Student: The target is the nucleoid-associated protein Tlet_0999 from Pseudothermotoga lettingae. Its site mixes oily side chains with acids and bases, across helices and loops. How does a 70-residue minibinder cover the oily parts while accommodating the charges?

The target sequence: MKKIKGFGGKSYGKIDKSSGFEQIQQKMRDEIEKLENSFENIEVSSTSGGGAVKVTAKCNYEIVSIEYEDSLLEDREMFNDLIVAAINEALREVTKKREEELSKIVGLSGLPGL

The starting binder: SDEEVDRLTPAELDAELERVLFEYMREMGYPEEEAELWLEFILEPNPRVIRIFLKNIKRGLARVKAAKAQ

This is the structural model for those sequences.
Amino acid sequence: MKKIKGFGGKSYGKIDKSSGFEQIQQKMRDEIEKLENSFENIEVSSTSGGGAVKVTAKCNYEIVSIEYEDSLLEDREMFNDLIVAAINEALREVTKKREEELSKIVGLSGLPGL
Amino acid sequence: SDEEVDRLTPAELDAELERVLFEYMREMGYPEEEAELWLEFILEPNPRVIRIFLKNIKRGLARVKAAKAQ
Repeated sequence: MKKIKGFGGKSYGKIDKSSGFEQIQQKMRDEIEKLENSFENIEVSSTSGGGAVKVTAKCNYEIVSIEYEDSLLEDREMFNDLIVAAINEALREVTKKREEELSKIVGLSGLPGL
Repeated sequence: SDEEVDRLTPAELDAELERVLFEYMREMGYPEEEAELWLEFILEPNPRVIRIFLKNIKRGLARVKAAKAQ
């Protein structure tokens, strides 16, 4: 087990449980874990082809559904291209949503001026 | 910029965080010892959280520097 280093530039042999920093550190860790566990309950959706394909994904990066207009079945290559595009956009939206939610936790950390 | 932070490797993230955090805390008027405590708090093993801290601190540093230039 590695010793914690960085409190005042010196190794603290034991961090007091009543320490304000230790309490904030533990609360932050708890909040991040809770948020990570919640991402499976948060969905985002994206489209491609002007709405011809719609992909829904959970913010834990699981694809939930793909919906598409039946007319796309007439052109397999375009169908595949539009599905790939919608999936990639959905994954970008997942990343954006995750960062937005995690930024709220960072703002509650107590770091001065943030 | 946020894009610049997204391109950093994990090792580069740690180094950039330390540099930017210490500069930020200094510009805010805090002693170096306070910055060391915050560095330890942030350096948990989760690169996405570190990136988010770095992005927010860089924006904060820019605001503080802009305010002081007036």

Tutor: We can compare swaps, each made on the current lead, the best design so far. All structures and outcomes here are computed, not measured.

Student: The first step pairs F41I in binder helix 3 with I52V in helix 4. F41 touches target I24, Q25, M28 and S109; I52 touches target E99, L102 and S103. Is an improvement predicted?

Tutor: Yes, and this becomes the current lead. The pose shifts, with I41 against target F21 and I24, and V52 against target L102 and S103. Smaller hydrophobic side chains may seat better, though this step cannot separate the swaps.

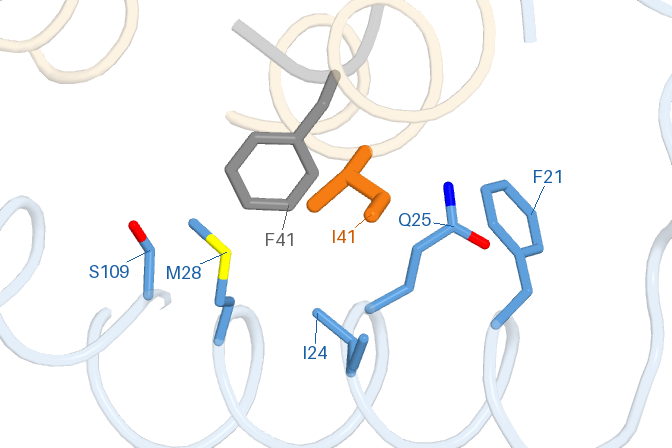
F41I beside target F21, I24 and M28, with the old side chain gray, the new one orange and target residues blue. In every panel, a dashed line is a polar contact in that particular model; the text counts only contacts that most of the models share.

Student: Binder loop residue Y30 rests on target P112, while N56 hydrogen-bonds to target S103 and touches V106. True or false: Y30L with N56Y lowers predicted affinity.

Tutor: False; it is about the same, so the lead stays. Both replacements preserve those contacts, which probably explains the tolerance.

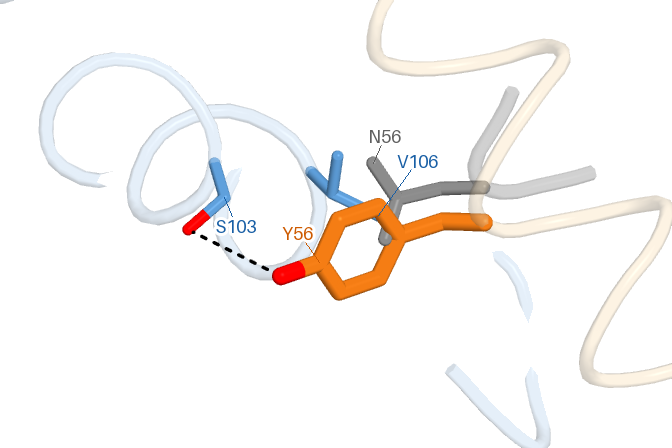
N56Y beside target S103 and V106.

Student: In helix 3, E36 lies against target Y12, and L43 grazes target K2. Do E36D and L43V weaken the modelled interaction?

Tutor: No, it is essentially unaffected. Neither new residue keeps a steady contact, suggesting that the old ones contribute little.

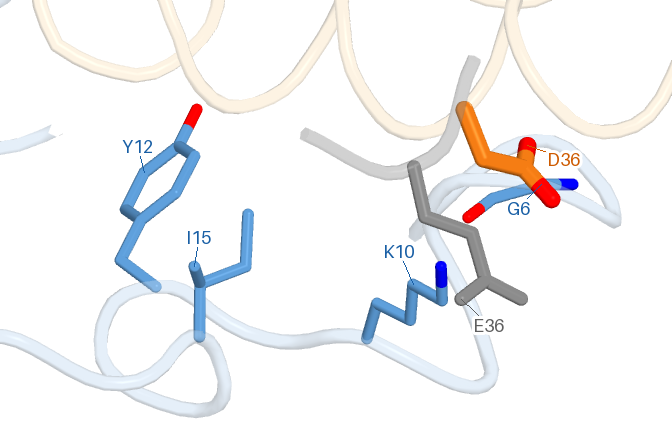
E36D near target K10, Y12 and I15.

Student: V52 sits on target L102 and S103. Is V52L predicted to improve on the lead?

Tutor: No, it is a step backward. Leucine reaches target I32, L102, I105 and V106, but the pose shifts and binder K55 loses its salt bridge to target E99. The longer side chain may displace helix 4.

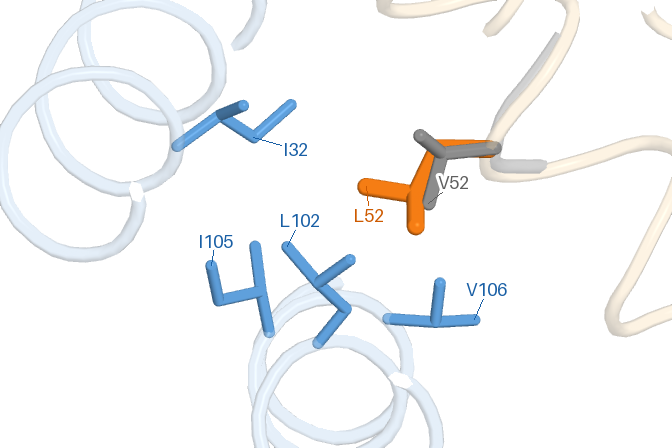
V52L among target I32, L102, I105 and V106, with the old binder laid onto the new pose.

Student: E44, in helix 3, touches target Q25. True or false: with E44K, the binder is expected to bind less well.

Tutor: True, and it can no longer be placed reliably. E44 pairs with target R29 in the starting design, so lysine may be repelled there.

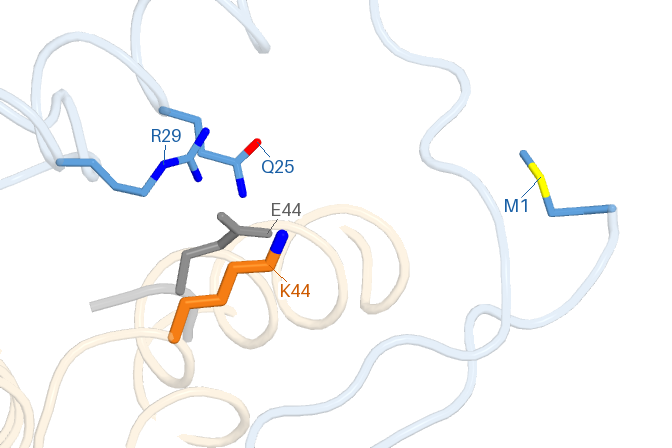
E44K near target Q25 and R29.

Student: E40, in helix 3, touches target I15 and F21, forms a salt bridge with K17 and has a backbone hydrogen bond to Q25. Does E40R weaken predicted binding?

Tutor: No, it hardly changes. Of those contacts only the backbone bond survives, so the side chain seems dispensable.

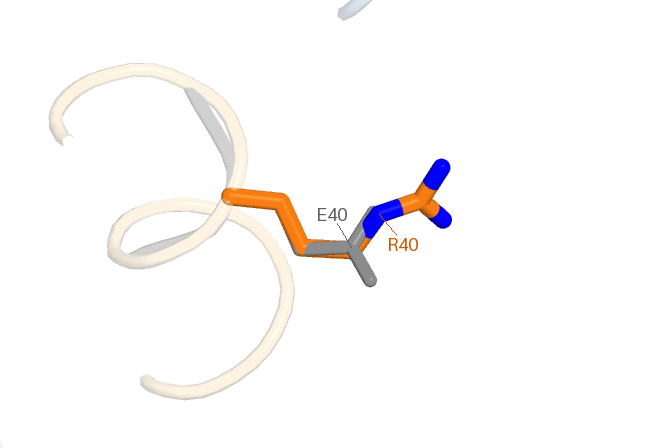
E40R, with the old binder laid onto the new pose and no target residue close enough to draw.

Student: In helix 4, V52 meets target L102 and S103, and K55 pairs with target E99. Are V52W and K55Y a predicted improvement?

Tutor: No, they are far worse, leaving no dependable pose. Tryptophan may be too bulky, and tyrosine cannot form the salt bridge; either or both could be responsible.

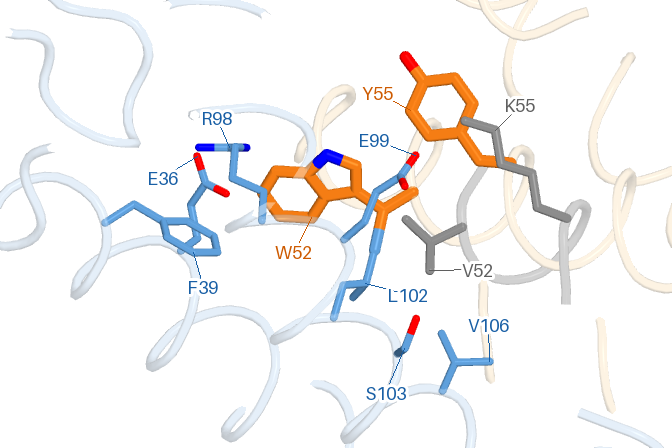
V52W and K55Y near target E99, L102, S103 and V106.

Student: Binder M28, in helix 2, brushes target P112 and G113; N56 contacts target S103 and V106. True or false: M28E with N56Q reduces computed affinity.

Tutor: True, and the binder's placement becomes uncertain. A charge beside proline could be costly, or glutamine could misplace the hydrogen bond to target S103.

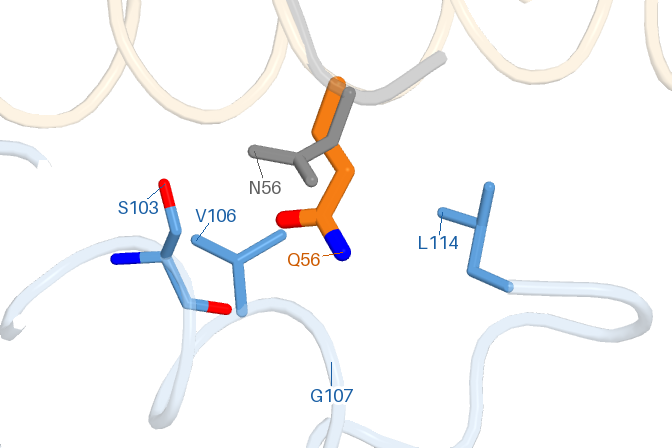
N56Q near target S103, V106 and L114.

Student: Y30 rests on target P112. Does Y30I weaken the modelled interaction?

Tutor: No, it is about level. Isoleucine still covers the proline, while binder M25 leaves it for target L111, which binder Y24 and F53 also reach. Position 30 apparently needs no aromatic ring.

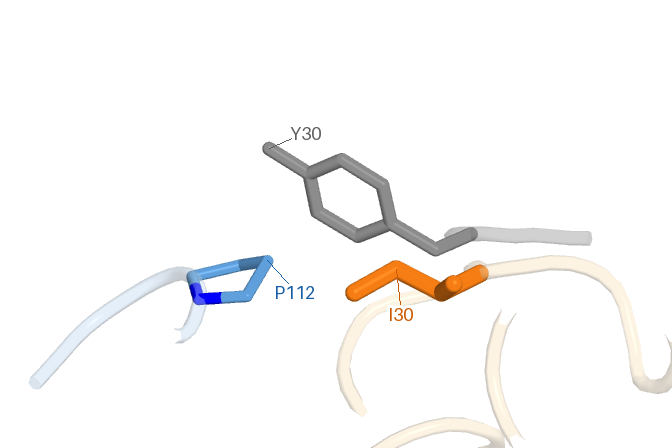
Y30I beside target P112.

Student: R48, in helix 4, has no steady target contact. Is R48E predicted to be an improvement?

Tutor: Yes, a large one, and it joins the current lead. E48 forms a salt bridge with target R98 and lies against L102, despite the nearby negative charge of target E36. Binder L43 also gains target I4, and V52 gains target E99. R48 sits near target R98 in the starting design, so the swap probably turns repulsion into attraction.

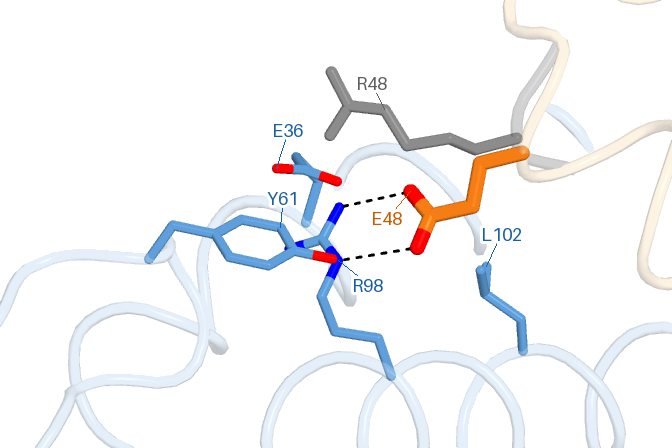
R48E among target E36, R98 and L102.

Student: D6, in helix 1, lies near the similarly charged target E99; E18, in helix 2, has no steady partner. True or false: D6H with E18D lowers predicted affinity.

Tutor: True. H6 only grazes target E99, and D18 target K5. These contacts do not explain the loss.

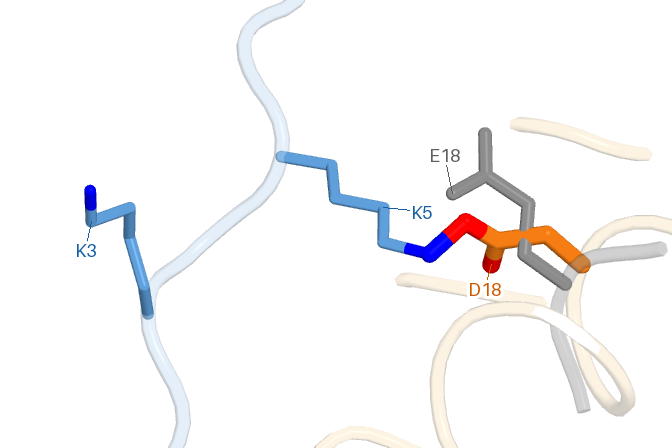
E18D near target K3 and K5.

Student: E40 now touches target F21 and keeps its backbone bond to Q25. Does E40I weaken expected binding?

Tutor: No, it is essentially unchanged. Isoleucine meets target Y12 and I15 and retains the backbone bond, again suggesting a permissive position.

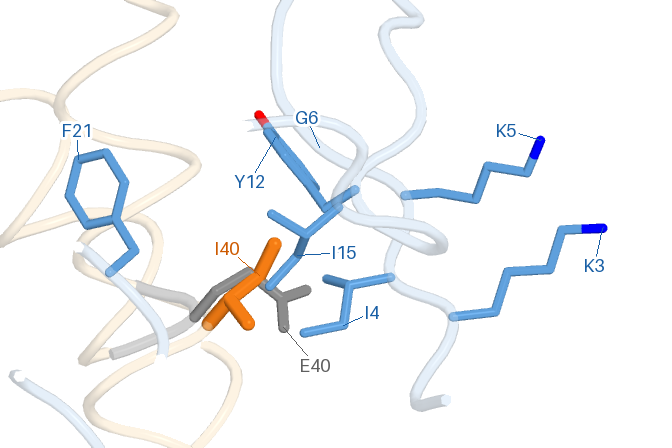
E40I near target Y12, I15 and F21.

Student: I41 nestles against target F21, I24 and M28. Is going back with I41F a predicted improvement?

Tutor: No, it is worse. Phenylalanine keeps those partners and adds target Q25, but binder E40 loses its contacts with target F21 and Q25. This isolates isoleucine's advantage, plausibly a better fit of helix 3 with less bulk.

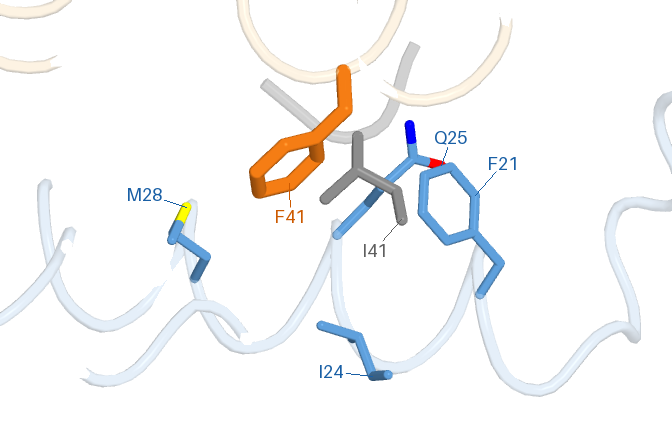
I41F against target F21, I24, Q25 and M28.

Student: E40 contacts target F21 and Q25, and E44 now has a backbone hydrogen bond to target K2. True or false: E40D with E44I weakens modelled binding.

Tutor: False; it holds about level. D40 keeps the backbone bond to target Q25, and I44 skims target R29 and I32. The trouble with E44K thus seems to be the added positive charge more than the missing acid.

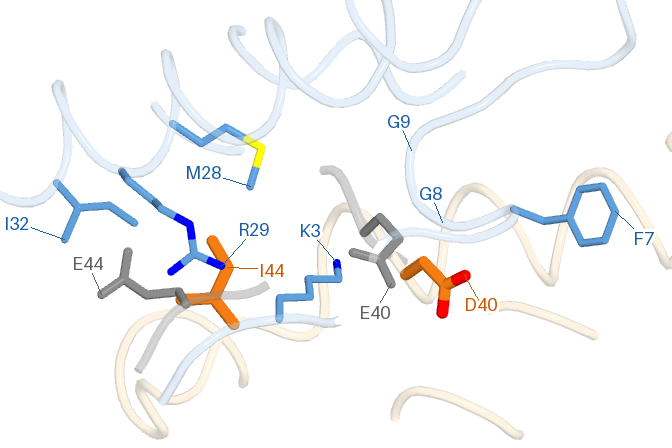
E40D and E44I near target K3, F7, R29 and I32.

Student: Binder loop residue P45 brushes target K2, and N56 contacts target S103 and V106. Do P45D and N56K weaken the predicted interaction?

Tutor: No, it is much the same. D45 grazes target M28, R29 and I32. K56 reaches target L114 while preserving the S103 hydrogen bond and V106 contact, which may be enough.

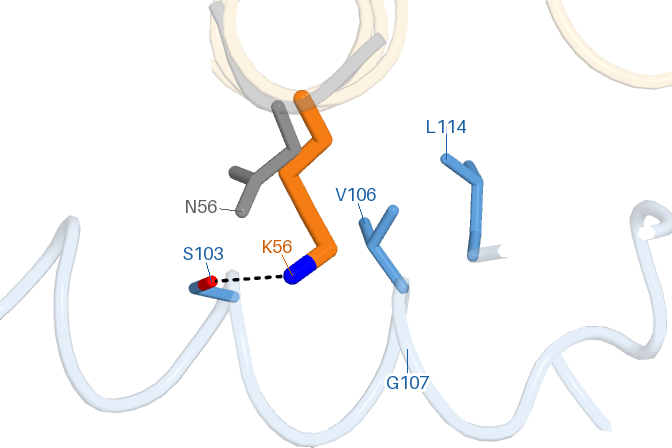
N56K near target S103, V106 and L114.

Student: Y24, in helix 2, hydrogen-bonds to the backbone of target P112 and leans on L114; P45 brushes target K2. Is Y24H with P45N predicted to improve on the lead?

Tutor: Yes, and both are kept. The pose shifts: H24 retains the hydrogen bond and meets target G113, while N45 skims target M28 and I32. Binder M28 gains target G113, and binder I41 and E44 engage target Q25, though some contacts go, including binder W38 on target P112. The smaller ring may allow better seating, but neither swap can take sole credit.

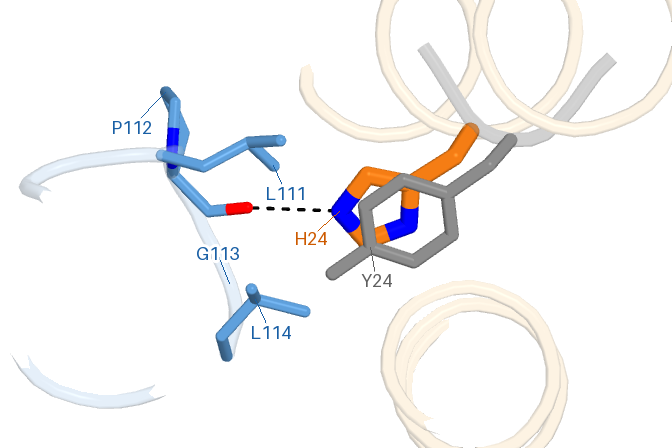
Y24H beside target L111, P112, G113 and L114.

Student: Which design is best overall?

Tutor: The one carrying Y24H, F41I, P45N, R48E and I52V. It ranks far above the start, with a confidently predicted interface.

Its sequence: SDEEVDRLTPAELDAELERVLFEHMREMGYPEEEAELWLEIILENNPEVIRVFLKNIKRGLARVKAAKAQ

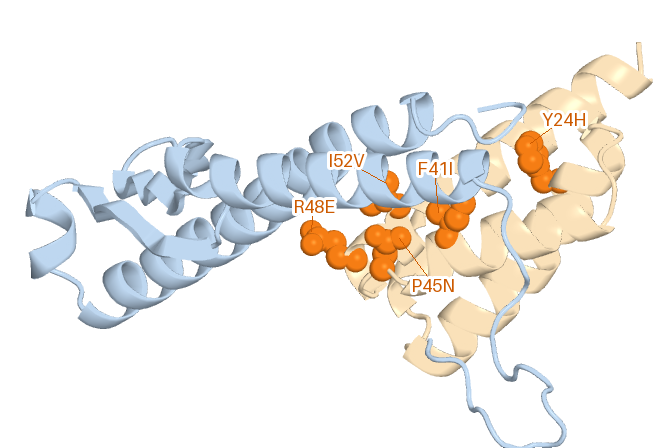
The final complex, with the target pale blue, the binder pale orange and side chains that differ from the start as orange spheres.

Student: What does this target want from a binder?

Tutor: The predictions favor an acid at binder position 48, facing target R98, and compact branched side chains against the target's helices: isoleucine at 41 by target F21 and M28, and valine at 52 by target L102. Around them, binder W38, V49, F53 and I57 supply hydrophobic contact, K55 pairs with target E99, and H24 and N56 hydrogen-bond to the target's P112 backbone and S103, respectively.

Binder position 40 accepts varied side chains, and 30 accepts leucine or isoleucine. The predictions disfavor extra bulk at 41 or 52, even when it touches more of the target, and positive charge at 44 or 48, near the target's arginines.